Student: The target is an N-acetyltransferase from Rothia.

Target sequence: MHTHALSPETPADTAEIRDLLLATFETSYEADLVDALRDNPNAWEPGISLTARDTVTGALVGYVLISRCWVGSWPAYALAPLAVHPDYQGRGVGTALAGEALARAAASAQVSNAPTSLLVLGEPAYYSRFGFEGAARHGVRAVIDGIEPAALAEALQLVNLTPDYPPISGEVTWPAEYDLDQGDDL

Starting minibinder: MSEEELKRRKGFEIARELVASGFGDFAEAIEEVLEEADESDDPEDVEVEFEYEDYSFALQVRFGFLFIKHKENDFTIVVDVADLRRR

Modelled complex:
Amino acid sequence: MHTHALSPETPADTAEIRDLLLATFETSYEADLVDALRDNPNAWEPGISLTARDTVTGALVGYVLISRCWVGSWPAYALAPLAVHPDYQGRGVGTALAGEALARAAASAQVSNAPTSLLVLGEPAYYSRFGFEGAARHGVRAVIDGIEPAALAEALQLVNLTPDYPPISGEVTWPAEYDLDQGDDL
Amino acid sequence: MSEEELKRRKGFEIARELVASGFGDFAEAIEEVLEEADESDDPEDVEVEFEYEDYSFALQVRFGFLFIKHKENDFTIVVDVADLRRR
């Protein structure tokens, strides 16, 4: 039986989180992104930063971050990264993390002025189980130099956290810490 | 130690005790949430609240997992439903 404990990150977790991200991804990009976002309150808050630990060993086995982005001038959530340690893959850790992060984001969307859309750049087949769908069907789009528009449109997924209301439409802007060559928003 | 770190440590101690005991004192609440989810048209809307030794828990079944949320320490224990049903 594999049991995981999910909880918000604490300052004591940050080095372990970085090590997990370095072990999970091919480059340091995701580790650098999380560390940079943590130092920017405008990007980090409101947000959801969750660790998953093995209940027997206490080992950090997974991590998910939901932080700030924007659709037009309106706040939205961005999910990045979602990481599972290579030795713990195939055990549902990523599903548990994404599901709990989504539940917390949905709960926060019931409060005035909270973001009401959650965005991800990722495989549609993986994220569809959580209710993500192509962002373009709601008039939500992104421009990133170096990425073909059709590929970007396919990867950009959205879930509406307030289903009684349509998502706010517009162009997505991520924080500068994402280091994306996105549209000029002067 | 910060208040947040103390909460995380207490939550982890509770999780270890629950796993070591095979969820014994939670067995009735777990059975209830699994049965209600199985009978519901909207299983993810089913939630069972359970108080144990002055702590409050919320139990839900989502994505094939049982989520046991410890309300006071903001800590969630996750277990695969298939593992529970092998018993």

Tutor: All structures and binding effects here are computed predictions rather than laboratory measurements.

Student: Estimate whether mutating the binder with R16N, F23Y and F65Y improves, impairs or maintains binding.

Tutor: Likely impairs. Y65 still rests on the target's G92 and T95, Y23 settles against its M1, and N16 stays peripheral. Elsewhere, binder D74 loses its packing on target P8 and its salt bridge to target R104. That may be the cost, but no single mutation can be blamed.

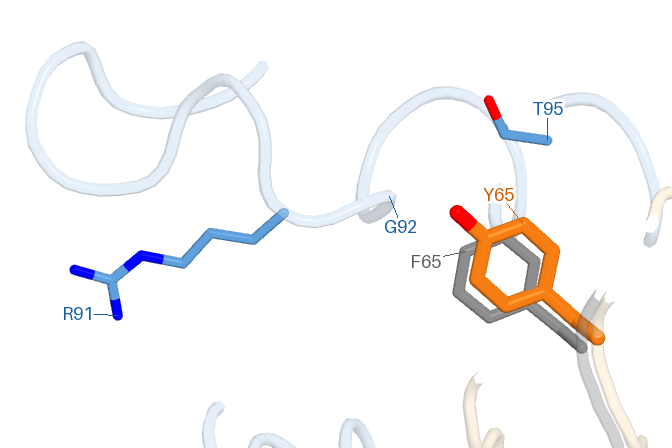
F65Y near target R91, G92 and T95, with the old side chain gray, the new one orange and target residues blue. In every panel, a dashed line is a polar contact in that particular model; the discussion ignores those that don't recur across predictions.

Student: Would swapping the working design for the E5Y, I77H, V79N candidate improve our hit?

Tutor: No, a large predicted setback. Originally, E5 lies against target T10, V79 meets target M1, and I77 grazes target T3 and H4. The candidate cannot be placed reliably. Polar residues at 77 and 79 may unsettle the binder strand that pairs with the backbone of target H4 and L6.

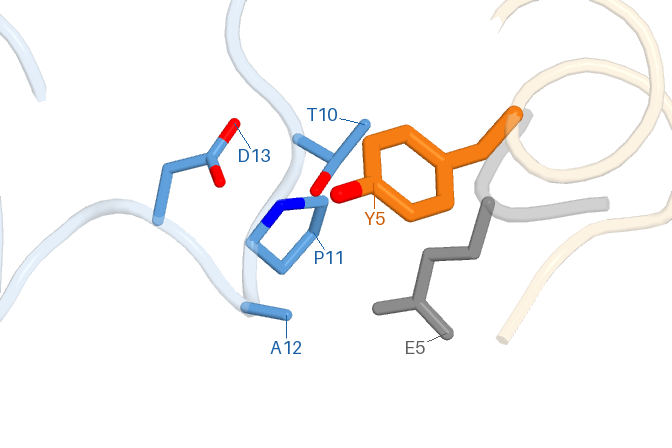
E5Y, laid onto the earlier design's pose, with target T10, P11, A12 and D13.

Student: What is the expected affinity change for F12Q with T76R?

Tutor: None to speak of. Binder position 12 trades ring packing on target T55 and G58 for hydrogen bonding to the backbone of D54 and T55. R76 gains a salt bridge with target E100 but sits near the target's positive R104. Gains and costs may cancel.

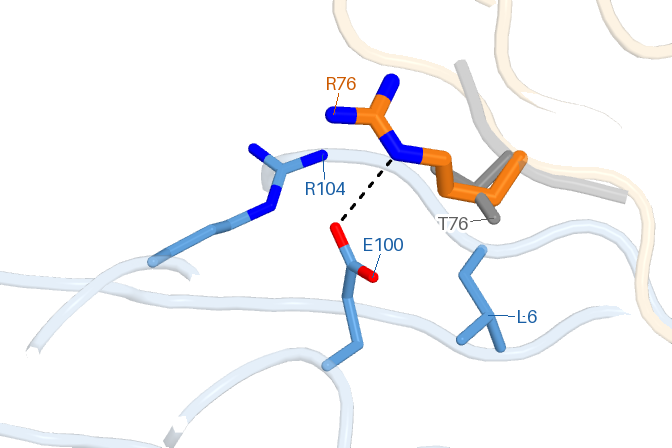
T76R with target L6, E100 and R104.

Student: So if I introduce F63L and F75Y, does binding go down?

Tutor: Yes, it is predicted to drop. The binder's loop residue F63 spans target T95, G99 and F130, and the smaller leucine loses G99. The ring at 75 shifts from target A5 to S7. Poorer filling at 63 is a plausible cause.

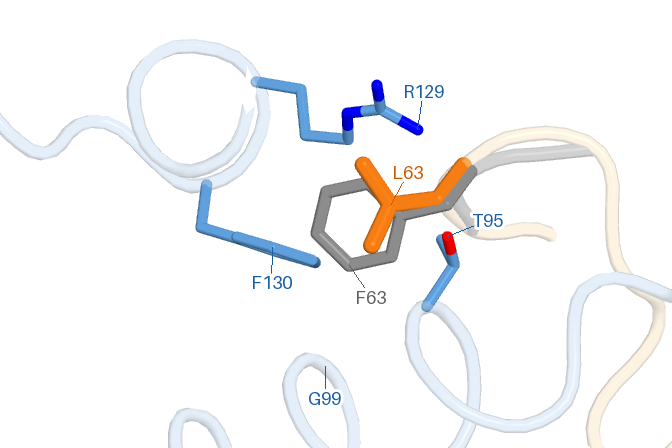
F63L with target T95, G99, R129 and F130.

Student: Give a verdict on E5K with R16F: tighter, looser or the same?

Tutor: Looser, as modelled. In the binder's first helix, K5 gives up the contact with target T10, while F16 only brushes target T55. An aromatic ring with so little to cover probably offers no compensation.

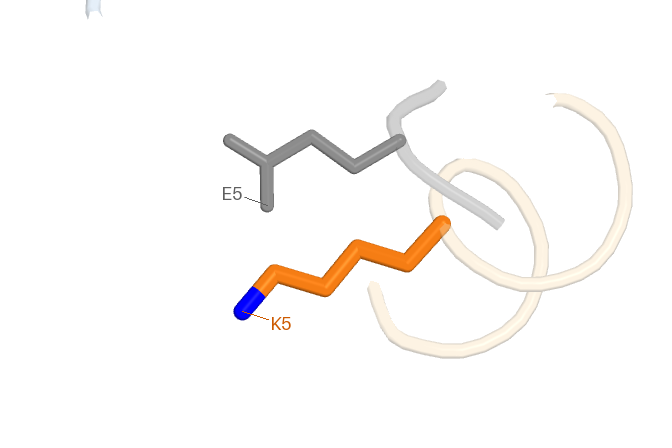
E5K, with the old binder laid onto the new pose and no target residue close enough to draw.

Student: Tell me if R62Y with I77K compromises binding.

Tutor: Yes, predicted binding is severely compromised. R62 only skims target A103, as I77 does target T3 and H4, and no dependable pose emerges for their replacements. Position 77 has again turned polar, so it may need a hydrophobic side chain to support its strand.

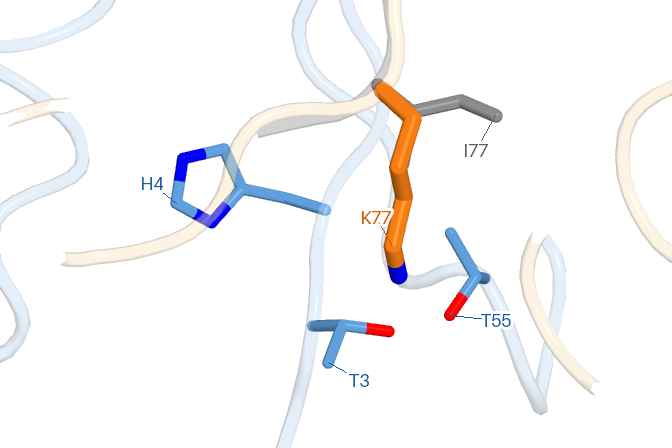
I77K with target T3, H4 and T55.

Student: Do you expect D74M with T76H to improve, impair or maintain binding?

Tutor: It likely impairs it. H76 keeps the backbone pairing with target L6 and hydrogen-bonds to target E100. But neutral M74 cannot form aspartate's salt bridge to target R104, and it hardly reaches target P8. This suggests the acid matters, though binder V78 also loses contact with target A96.

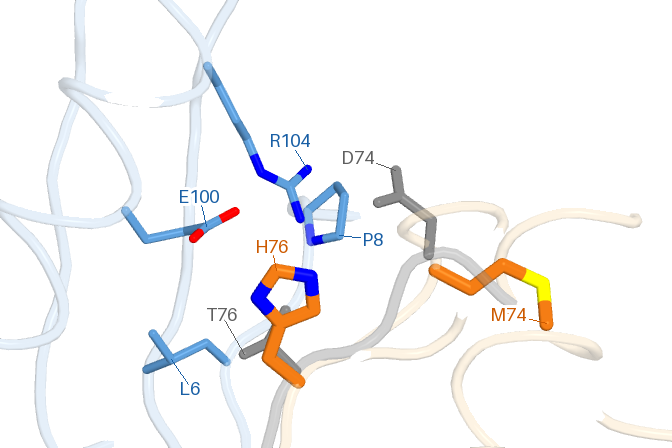
T76H and D74M with target L6, P8, E100 and R104.

Student: Would moving to G22L with V78T improve our hit?

Tutor: Yes, a predicted improvement, and this becomes the working design. Threonine, shaped much like valine, preserves the backbone bond to target H4 and the packing on L6 and A96. L22 lightly reaches target M1 and T3, where glycine had no lasting contact, and binder I77 now meets target A5. These small shifts do not clearly explain the gain.

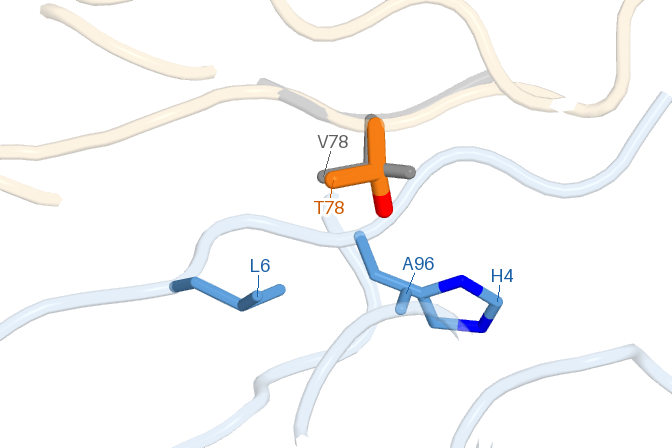
V78T with target H4, L6 and A96.

Student: What affinity change is expected from V19L with F67M?

Tutor: A large decrease. V19 nestles against target T3 and T55, whereas leucine just grazes T3. F67 covers A96 and E100 on a target helix, which flexible methionine scarcely touches. Both replacements are hydrophobic, so shape seems to matter at one or both sites.

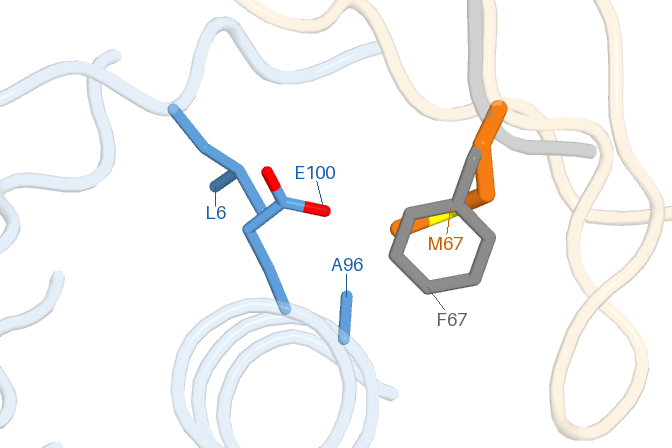
F67M with target L6, A96 and E100.

Student: If I introduce R16Q and R87Q, does binding go down?

Tutor: No, it is predicted to go up, and both join the working design. Where R16 only skims target T55 and V56, glutamine's amide hydrogen-bonds to the T55 backbone. Binder position 87 has no persistent contact either way, so Q16 is the likelier contributor, though it is not tested alone.

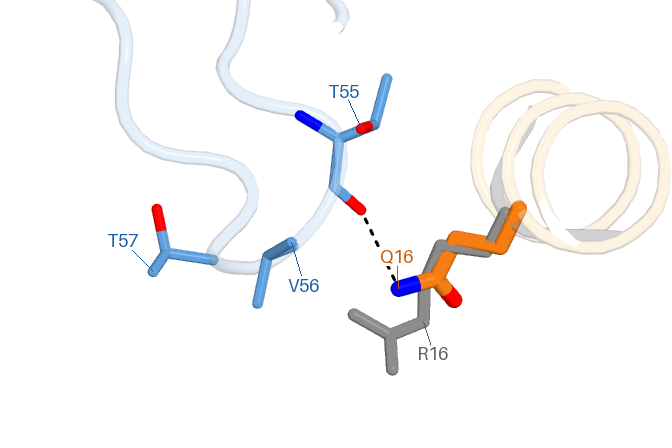
R16Q with target T55, V56 and T57.

Student: Tighter, looser or the same for L22F, R62D and F75H?

Tutor: Much looser, by prediction. Binder positions 22 and 62 lose their light contacts. H75 hydrogen-bonds to target S7, which phenylalanine only brushed, but the bridge from D74 to target R104 disappears, as does F67's packing on target E100. New polar contacts apparently cannot make up the difference.

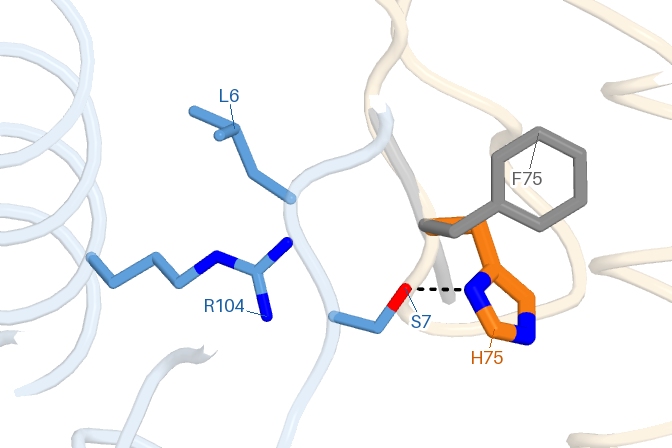
F75H with target L6, S7 and R104.

Student: Tell me whether A15V with F63P compromises binding.

Tutor: Yes, heavily, in the prediction. V15 adds packing on target A5 and T55, but P63 abandons the patch of target G99, R129 and F130 that phenylalanine covers. Proline removes the aromatic surface and may also distort the loop. As with F63L, the ring looks valuable.

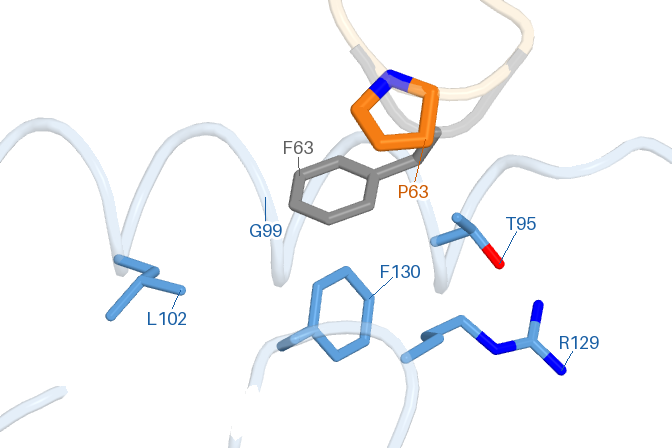
F63P with target T95, G99, L102, R129 and F130.

Student: Estimate the effect on binding of A15D, F67Y and D83E.

Tutor: Likely maintained, so the working design stays. Y67 keeps the ring's packing and adds a hydrogen bond to the backbone of target A96, while E83 adds one to that of target H2. However, D15 loses alanine's light touch on target A5, and binder Q16 lets go of target T55, perhaps offsetting the gains.

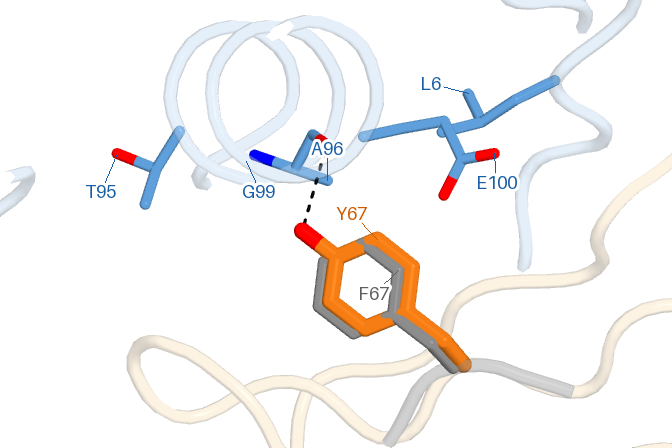
F67Y with target L6, T95, A96, G99 and E100.

Student: Would swapping the working design for the F67Y, T76A, I77V candidate improve our hit?

Tutor: Yes, a computed improvement, and all three carry forward. Y67 again bonds to the backbone of target A96. A76 keeps the pairing with target L6 but releases target E100, which now forms a salt bridge with binder K69. V77 loses packing on target A5 yet stays hydrophobic. The smaller A76 may make room for Y67 and K69, but the credit belongs to the set.

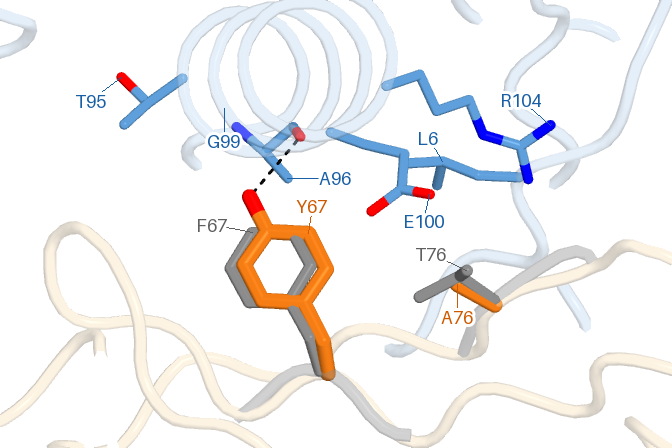
F67Y and T76A with target L6, T95, A96, G99, E100 and R104.

Student: What is the expected affinity change for E5D, S21A and D80E?

Tutor: Essentially none, so they are not kept. D5 retains glutamate's hydrogen bond to target T10 and adds one to the backbone of A12, without evident benefit. Binder positions 21 and 80 stay out of steady contact.

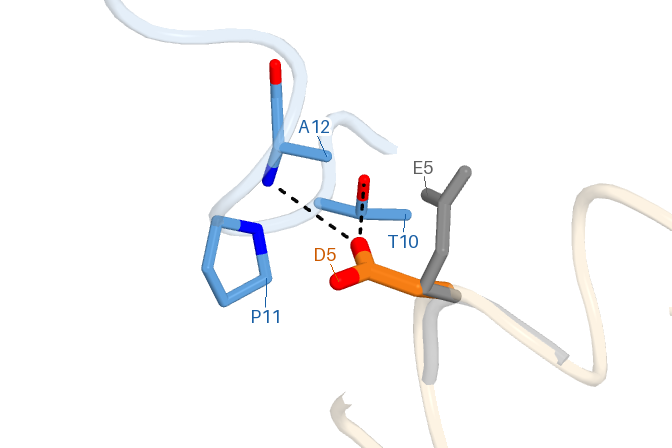
E5D with target T10, P11 and A12.

Student: So with Q16K and F75P, does binding go down?

Tutor: Yes, predicted binding drops sharply. K16 leans on target T55 but lacks glutamine's hydrogen bond. P75 makes closer contact with target S7 than phenylalanine does, yet proline suits strands poorly and may strain the neighboring backbone pairing. Binder R8 and V19 also lose some packing.

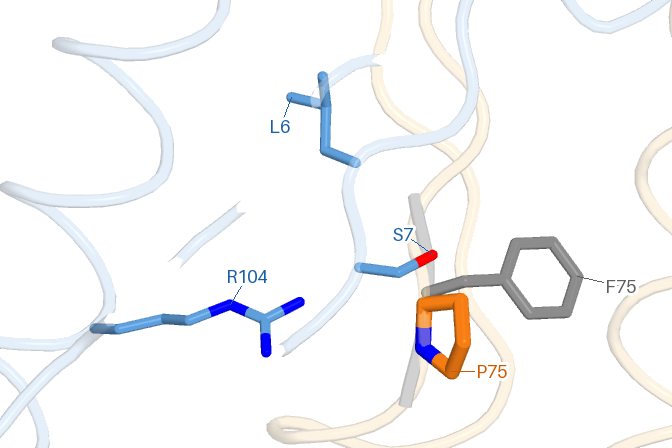
F75P with target L6, S7 and R104.

Student: What is your verdict on E5D with E47L: tighter, looser or the same?

Tutor: The same, as modelled. D5 again adds the backbone bond to target A12, while binder loop position 47 engages the target in neither form. Either acid seems to serve at position 5.

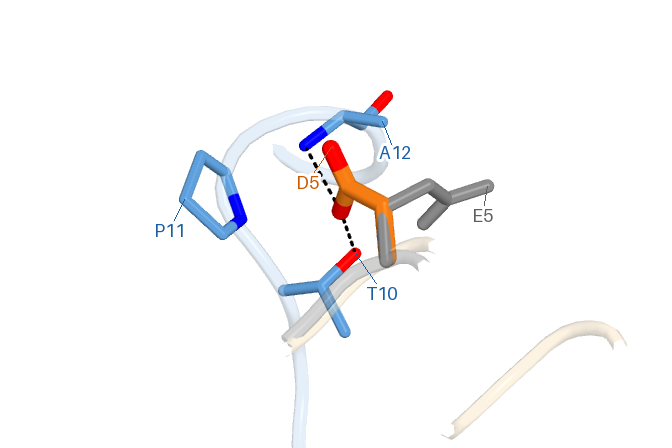
E5D beside target T10, P11 and A12.

Student: Which design comes out best overall?

Tutor: The one carrying R16Q, G22L, F67Y, T76A, I77V, V78T and R87Q. It is predicted to bind far better than the start, with a confidently modelled interface.

Its sequence: MSEEELKRRKGFEIAQELVASLFGDFAEAIEEVLEEADESDDPEDVEVEFEYEDYSFALQVRFGFLYIKHKENDFAVTVDVADLRRQ

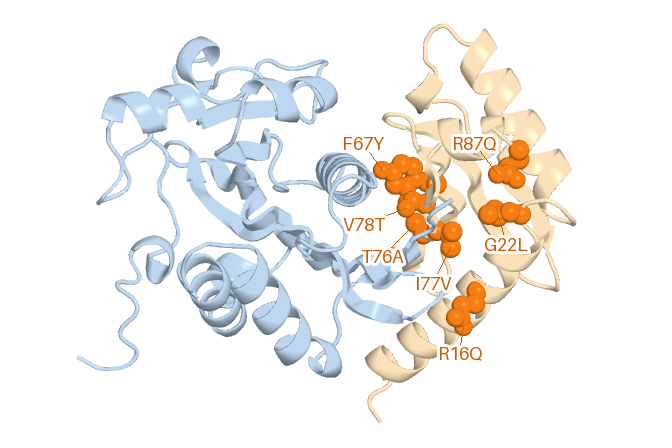
The final complex, with the target pale blue, the binder pale orange and side chains that differ from the start as orange spheres.

Student: What does this target want from a binder?

Tutor: The predictions favor a strand whose positions 76 and 78 pair with the backbone of target L6 and H4, with alanine and threonine sufficient there and a hydrophobic residue between them. They favor aromatic rings at 63, 65 and 67 along the target surface from G92 to E100 and F130, flanked by salt bridges from D74 to target R104 and from K69 to target E100. On the binder's first helix, they favor compact V19 and a hydrogen-bonding Q16 beside target T55, and an acid at 5 near target T10.

They disfavor proline at 63 or 75, polar residues at 77, and losing the rings at 63 and 67 or the acid at 74. Because the mutations come in groups, each of these preferences is an inference.